A Nanobody on a Winged Helix Domain: Side Chains at a Mixed Apolar and Charged Site

The target was an ArnR1-like winged helix-turn-helix domain-containing protein from Planctomycetia, a member of a fold family best known for binding DNA. Its sequence, which may be one domain of a longer protein, was: MNRLLPKPQRSVLRTFHQYLMEPREMLCFWGAGWDKHHLALEELVEKELLVREKRPGAYSLTKAGFEMMRECERTGA

The binder was a nanobody, a single-domain antibody of 113 residues, numbered here sequentially along the chain shown rather than by an antibody scheme. The first template was: DVQLVESGGGLVQPGGSLRLSCAASESIVSTENMAWYRQGPGEQRELVAVIFARGLIEYADSVKGRFTISRDNAKNMVYLLMSNLRPEDTAVYYCNRLSGTPWGQGTQVTVSS

The two are predicted to dock like this:
């Protein structure tokens, strides 16, 4: 399978998909979820696919992040 | 609805190069996230490269270092420069907005010795 994003970053986007997140909706990461995902979360912020919100551990999808999330789910079967 | 016309495909030997072009019927190339996809025989259409409206570019692992996506906002065009082509790059190539519809006809790229 041909992938644009590394598996850790795709795992974060899948988490947003599992919670049915739309752009600008915040999803909070803490505890084990933070430990698992924090590097990928910051990498996705650097790529402008997520926004780091002011609330600690909270991130939201950009339009581009939402579109990439949908592409990952379409091809991730 | 936006019409998308892909061109520039053809038959090429392994190691060869091709430049694909995508013309959009509306001025969307500067404001939308634009992508190239490809679909090989019996396969799902897969994302190959993205140029985001803000300028960030991402490539599929299998094409990094060989393919270059670009755009010309004034001409409302998106391009895909393909170098060092391999038989596994054989596919119909499509352009679109990221996660967009509808699709154009695509342009066939065949890499064969």
């Amino acid at each position: 399978m041909n992938r644009l994003l590394p598996k850790p970053q795709r795992s974060v986007l899948r988490t947003f998909h599992q919670y049915l997140m739309e752009p600008r909706e915040m999803l909070c990461f803490w505890g084990a979820g933070w430990d698992k995902h924090h590097l990928a979360l910051e990498e996705l912020v650097e790529k402008e696919l997520l926004v780091r919100e002011k609330r600690p551990g909270a991130y939201s999808l950009t339009k581009a992040g939402f579109e990439m999330m949908r592409e990952c789910e379409r091809t991730g079967a | 609805d936006v019409q998308l016309v892909e061109s520039g495909g053809g038959l090429v030997q392994p190691g060869g190069s091709l430049r694909l072009s995508c013309a959009a019927s509306e001025s969307i190339v500067s404001t939308e996230n634009m992508a190239w996809y490809r679909q090989g025989p019996g396969e799902q259409r897969e994302l190959v490269a993205v140029i985001f409206a803000r300028g960030l570019i991402e490539y599929a692992d299998s094409v990094k270092g060989r393919f270059t996506i670009s755009r010309d906002n004034a001409k409302n065009m998106v391009y895909l420069l393909m170098s060092n082509l391999r038989p596994e790059d054989t596919a119909v190539y499509y352009c679109n907005r990221l996660s967009g519809t509808p699709w154009g006809q695509g342009t066939q790229v065949t890499v064969s010795s």

The site combined target helix residues, among them Lys47, Ala64, Glu67, Met68 and Glu71, with loop residues that included Asn2, Arg3, Leu4, Pro6, Glu48 and Leu49. It offered small apolar patches ringed by charge. On the binder, framework residue Leu47 lay against the target's Leu4, Met68 and Glu71, and Val50 against Leu4. In CDR2, Phe52 covered Leu49, Ala64 and Met68, Leu56 rested on Lys47, and Arg54 and Glu58 formed salt bridges with Glu48 and Lys47. In CDR3, Leu98 and Ser99 met the helix carrying Glu67 and Glu71. Structures and outcomes alike were computed, not measured: each verdict reflects a model's scoring of the predicted interface, and whether any of these designs really binds is unknown.

The first mutant carried two CDR3 changes, L98K and S99K. Leu98 had lain against Glu67, Met68 and Glu71, while Ser99 had hydrogen-bonded to Glu67 and Glu71. The mutant scored far below the template, which was kept, and the model could not settle on a placement for either lysine. Although glutamates stood nearby, a likely reason is that charged side chains were a poor replacement for apolar contact with Met68.

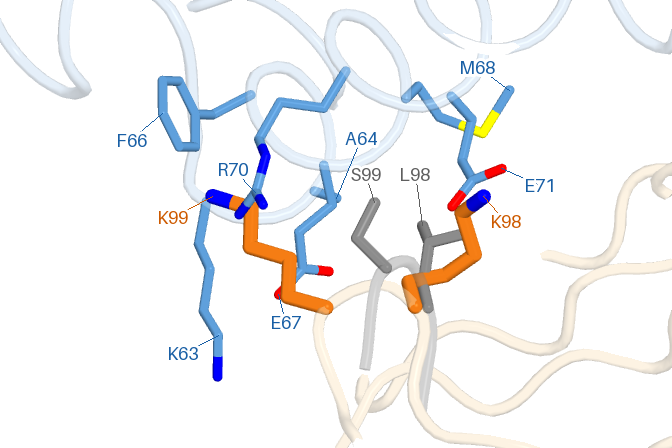
L98K and S99K laid onto the template's pose, with the old side chains in gray, the new ones in orange and target residues including Glu67, Met68 and Glu71 in blue. Throughout, dashed lines are the polar contacts of just the one model drawn; a bond that most other predictions lack is treated as absent in the text.

The next mutant combined R54K in CDR2 with G100P in CDR3. Arg54 had held a salt bridge with the target's Glu48; Gly100 had made no lasting contact. The pair outperformed the template in silico and became the new template. Lys54 kept the salt bridge and also lay along Glu48, while Pro100 rested on Glu67. Phe52 now reached Lys47, and Glu58 reached Leu4 and Pro6, but Glu32 and Asn33 lost their polar contacts with the target. Proline's added apolar surface may have helped, though the two changes were never separated.

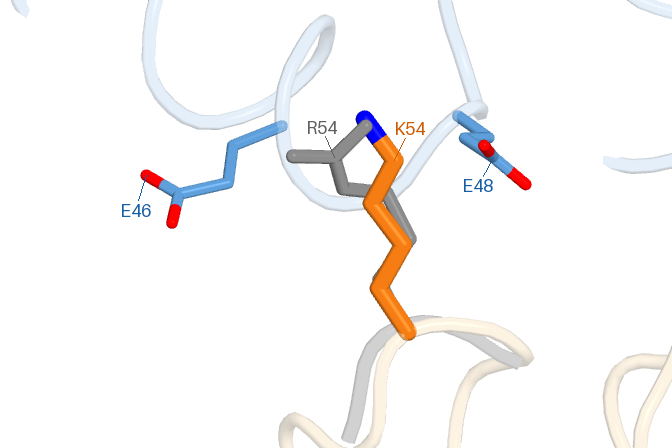
R54K, with the old binder laid onto the new pose, beside the target's Glu46 and Glu48.

Three changes came together in the following mutant: F52K, E58Q and L98R. In the template, Phe52 covered Lys47 and Leu49, Glu58 paired with Lys47 and touched Leu4 and Pro6, and Leu98 lay against Met68. The combination was predicted to be strongly deleterious, with no reliable placement for any of the three new side chains, and the template stood. Together the changes removed two apolar groups and the negative charge facing Lys47, a plausible cause, but the blame cannot be divided.

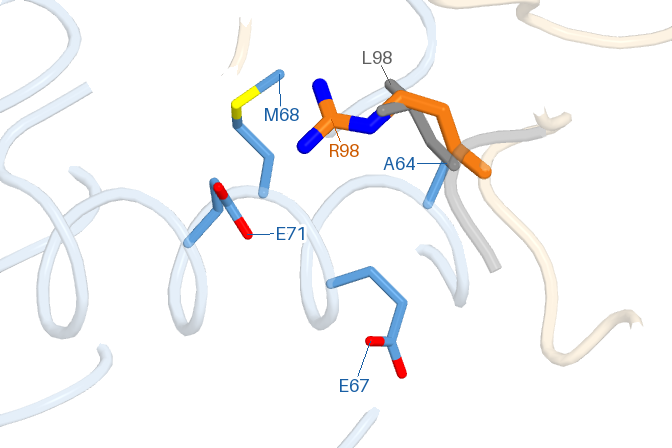
L98R laid onto the template's pose, near the target's Ala64, Glu67, Met68 and Glu71.

F52M and E58P altered the same part of CDR2, replacing the aromatic ring over Lys47 and Leu49 and the acid paired with Lys47. This mutant fell far short of the template, which was retained. Met52 rested only on Ala64, and Pro58 made just slight contact with Leu4 and Met68. Glu32 and Asn33 regained their earlier polar contacts, yet Arg45, Glu46 and Val50 lost theirs with Arg74, Asn2 and Leu4. Proline's lack of a charge for Lys47 probably contributed.

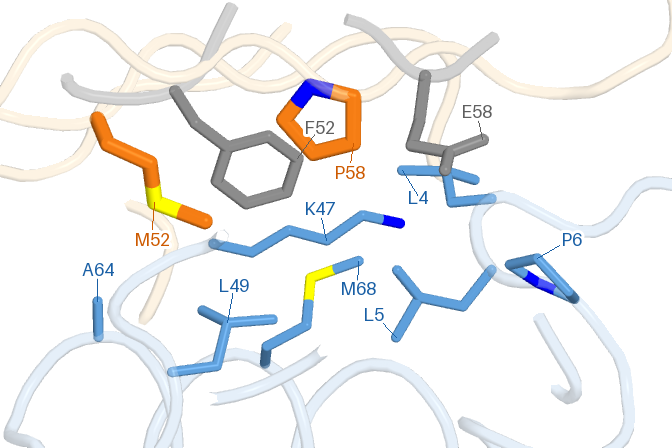
E58P and F52M near the target's Leu4, Pro6, Lys47, Leu49, Ala64 and Met68.

N33S was a single change in CDR1. Asn33 had only grazed Lys47, Leu49 and Ala64. The mutant scored above the template and replaced it. Ser33 did even less, lightly touching Lys47 alone, so the contacts do not explain the predicted gain.

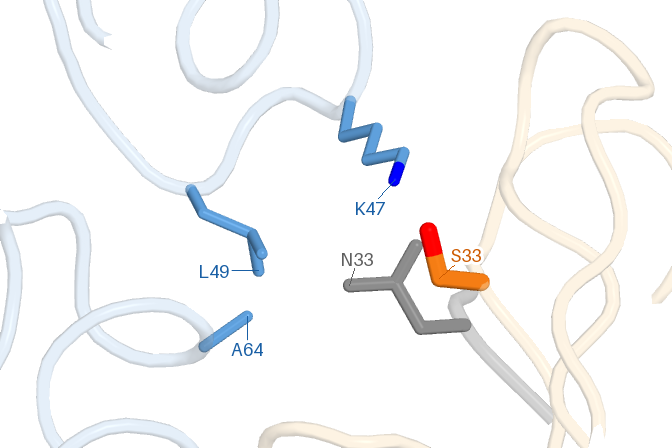
N33S near the target's Lys47, Leu49 and Ala64.

A53N, K54H and L56R then changed three CDR2 residues at once. Ala53 had skimmed Glu48, Lys54 had formed a salt bridge with Glu46, and Leu56 had rested on Lys47. The mutant underperformed in silico and was not carried forward. The binder had moved to a different pose, in which Asn53 and His54 hydrogen-bonded to the target's backbone around Arg24 and Met26, and Arg56 formed salt bridges with Glu22 and Glu25. Arginine at position 56 would have set like charge against Lys47 in the old pose, which may have favored the shift.

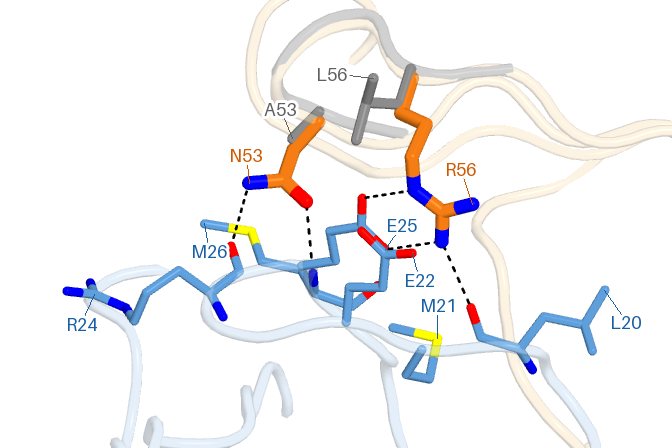
L56R and A53N, with the old binder laid onto the new pose, near the target's Leu20, Glu22, Arg24, Glu25 and Met26.

K54P and L56Y revisited two of those positions, where Lys54 paired with Glu46 and Leu56 lay on Lys47. The result was a score far below the template, which stayed in place. Contact was not absent: Pro54 met Lys47 and Glu48, and Tyr56 met Glu46 and Lys47. However, Asp61 lost its backbone hydrogen bond to Asn2, and proline offered no positive charge to the neighboring glutamates, a probable part of the loss.

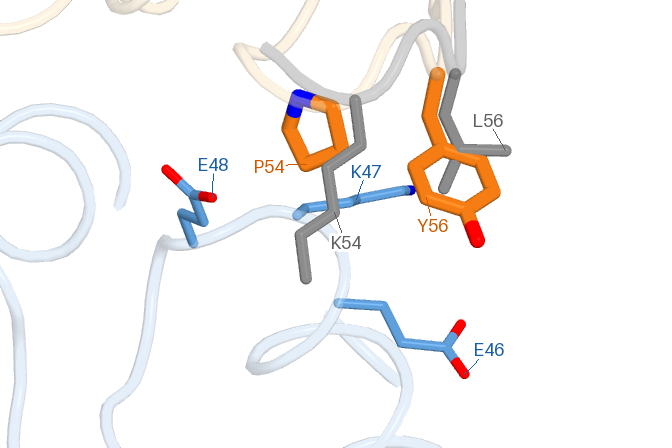
K54P and L56Y near the target's Glu46, Lys47 and Glu48.

S99G was tested alone. Ser99 had been resting against Lys63. The change was predicted to be deleterious, though not drastically, and the template was unchanged. Gly99 only brushed Glu67. With no side chain, glycine could not replace the lost contact, which probably explains the drop.

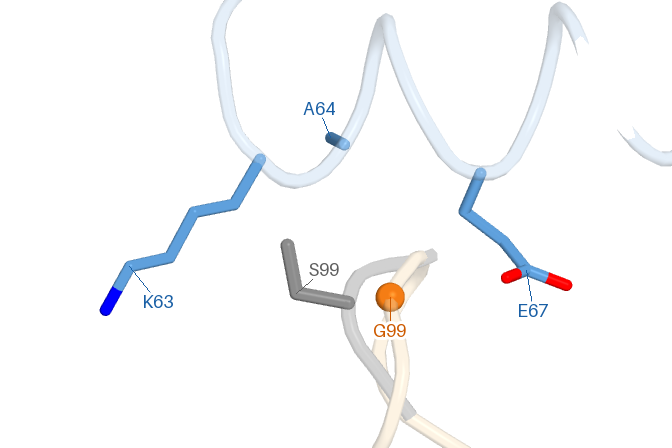
S99G near the target's Lys63, Ala64 and Glu67.

L98D, also a single change, put an acid where Leu98 had covered Ala64 and Met68. It scored far below the template, and the aspartate had no dependable placement, so the template remained. A charged group is poorly suited to an apolar patch, the likeliest reading here.

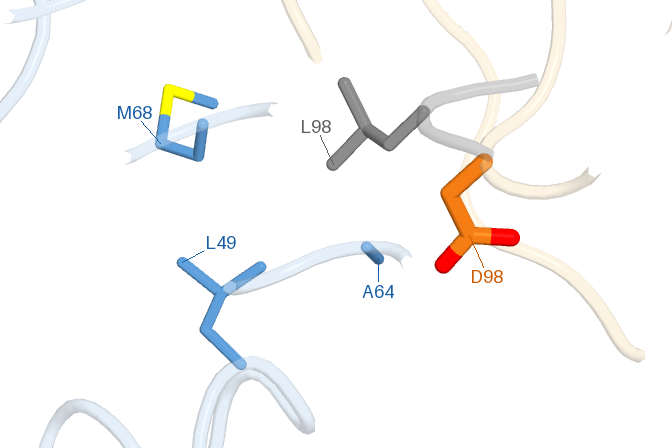
L98D laid onto the template's pose, near the target's Leu49, Ala64 and Met68.

S33R and L56P paired a CDR1 change with one in CDR2. Ser33 had lightly touched Lys47, and Leu56 had lain against the same lysine. The template far outscored this mutant and was kept; neither new residue could be placed with confidence. Arg33 would have brought positive charge toward Lys47, one possible cause, but L56P may have mattered as much.

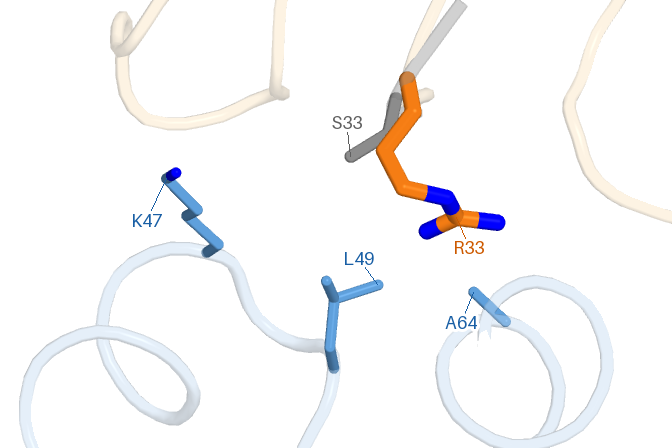
S33R near the target's Lys47, Leu49 and Ala64.

A53T, E58D and S99Y were made together, at positions where Ala53 skimmed Glu48, Glu58 paired with Lys47 and touched Leu4 and Pro6, and Ser99 rested on Lys63. The mutant was predicted to be neutral, and the template was not replaced. Thr53 hydrogen-bonded to Glu48, and Tyr99 covered both Lys63 and Glu67. Asp58 kept the salt bridge but, perhaps because it is shorter, lost contact with Pro6. Gains and losses may have canceled.

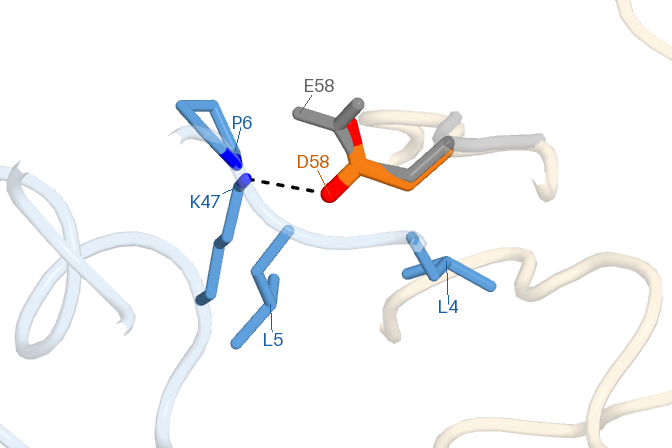
E58D near the target's Leu4, Leu5, Pro6 and Lys47.

E58V tested position 58 on its own, removing the acid that paired with Lys47 while keeping an apolar side chain near Leu4 and Pro6. It was predicted to be highly deleterious, leaving the template in place. Val58 touched only Leu4, and neighboring Val50 lost its own contact there. The missing negative charge opposite Lys47 is the simplest explanation.

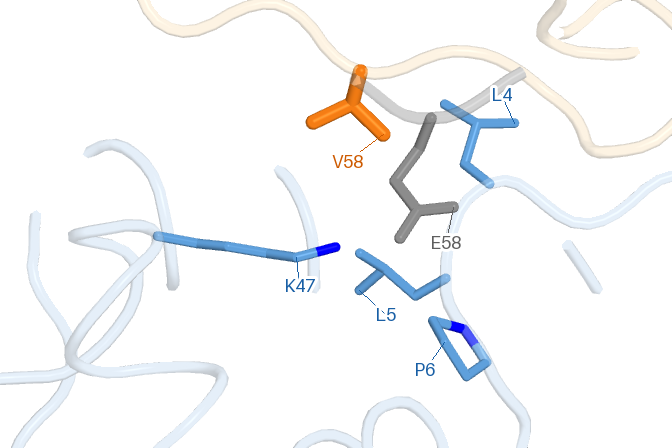
E58V near the target's Leu4, Leu5, Pro6 and Lys47.

L98V kept position 98 apolar but shortened it, where Leu98 had covered Ala64 and Met68. The mutant scored below the template, a clear but not extreme loss, and was set aside. Val98 still met Ala64 but no longer Met68, consistent with its smaller size.

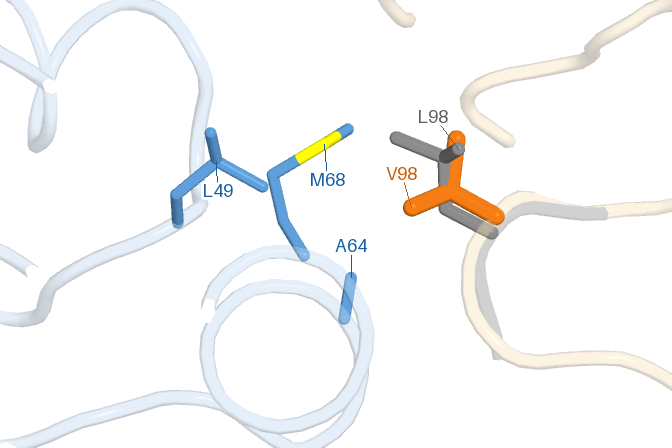
L98V near the target's Leu49, Ala64 and Met68.

L56I, E58W and S99Q replaced the leucine on Lys47, the acid paired with that lysine, and the serine on Lys63. This mutant underperformed by a wide margin, and the template was retained. The pose changed: Ile56 moved to Lys63, Ala64 and Glu67, Trp58 hydrogen-bonded to the backbone of Lys47 and covered Leu49 and Ala64, and Gln99 hydrogen-bonded to Glu71. Trp58 was bulky and uncharged, so it could not restore the salt bridge, a likely handicap.

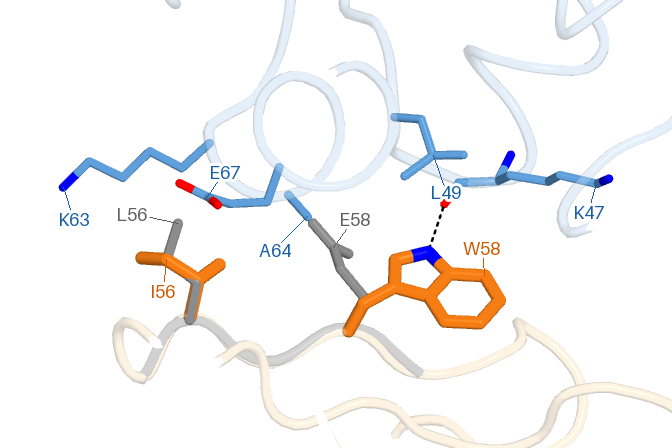
E58W and L56I, with the old binder laid onto the new pose, near the target's Lys47, Leu49, Lys63, Ala64 and Glu67.

S33E, F52L and S99A spanned all three CDRs, affecting light contact with Lys47, the aromatic cover over Lys47 and Leu49, and contact with Lys63. The score dropped far below the template's, none of the new side chains was placed reliably, and the template stood. Leucine is smaller than phenylalanine and lacks its ring, which may have weakened the cover, but no single change can be held responsible.

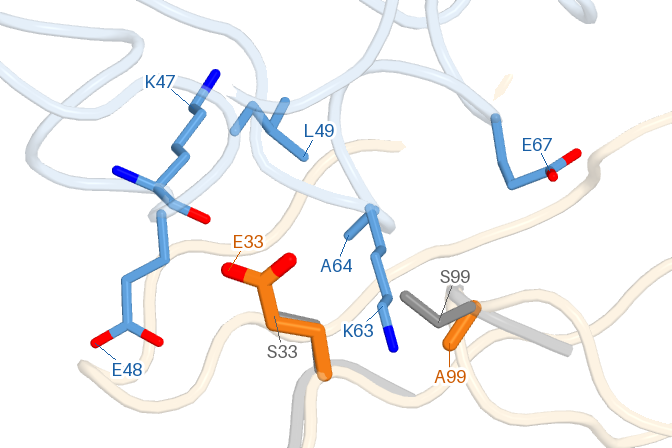
S99A and S33E laid onto the template's pose, near the target's Lys47, Glu48, Leu49, Lys63, Ala64 and Glu67.

L98I, S99G and T101G changed three CDR3 residues. Leu98 had covered Ala64 and Met68, Ser99 had rested on Lys63, and Thr101 had made no lasting contact. The mutant scored above the template and took its place. Ile98 lay against Glu67 and Met68, Gly99 brushed Glu67, and Gly101 touched nothing steadily. Lys54 exchanged its salt bridge with Glu46 for contact with Glu48, and Gln44 lost its hydrogen bond to Arg74. Isoleucine is as large and apolar as leucine, which fits its retained hold on Met68. S99G alone had scored lower, so the gain presumably came from its partners or the combination.

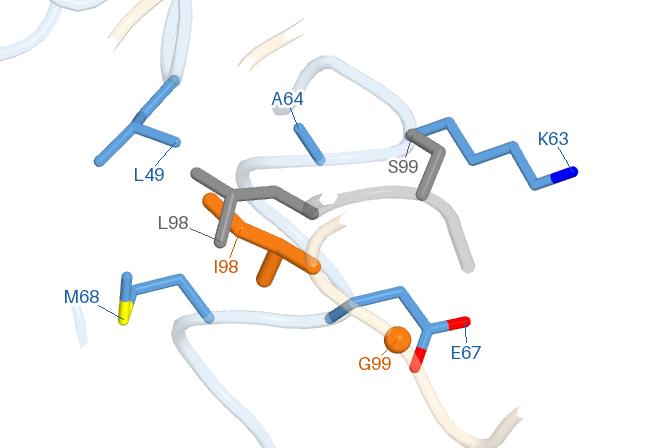
L98I and S99G near the target's Leu49, Lys63, Ala64, Glu67 and Met68.

That last mutant was the best overall, scoring far above the starting design. It carried N33S, R54K, L98I, S99G, G100P and T101G, and its sequence was: DVQLVESGGGLVQPGGSLRLSCAASESIVSTESMAWYRQGPGEQRELVAVIFAKGLIEYADSVKGRFTISRDNAKNMVYLLMSNLRPEDTAVYYCNRIGPGPWGQGTQVTVSS

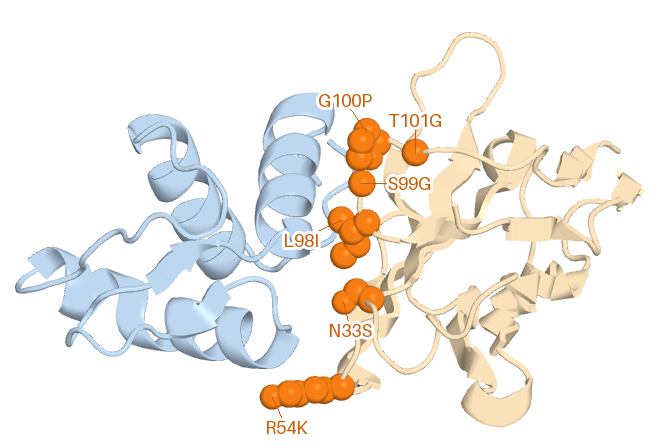
The whole final complex, with the target in pale blue, the binder in pale orange and the side chains that differ from the start as orange spheres.

The predictions favor a binder that joins apolar cover to well-placed charge. Position 58 needs an acid for the target's Lys47: valine alone cost heavily, every other uncharged replacement failed in company, and aspartate appeared only in a neutral combination. Position 98 needs a leucine-sized aliphatic side chain for Met68; valine fell short, and charge of either sign should be avoided. Phe52 is best kept over Lys47 and Leu49, and Leu56 over Lys47, although their replacements were tested only alongside other changes. Lysine suits position 54, near Glu46 and Glu48, and proline suits position 100, against Glu67, with the same caution. Serine is favored at position 33 for reasons the contacts do not reveal. Position 99 remains unsettled, since glycine lost alone but belonged to the best design. The framework contacts, with Leu47 and Val50 on Leu4 and Glu46, Asp61 and Ser62 at Asn2, were never altered directly and are sensibly preserved.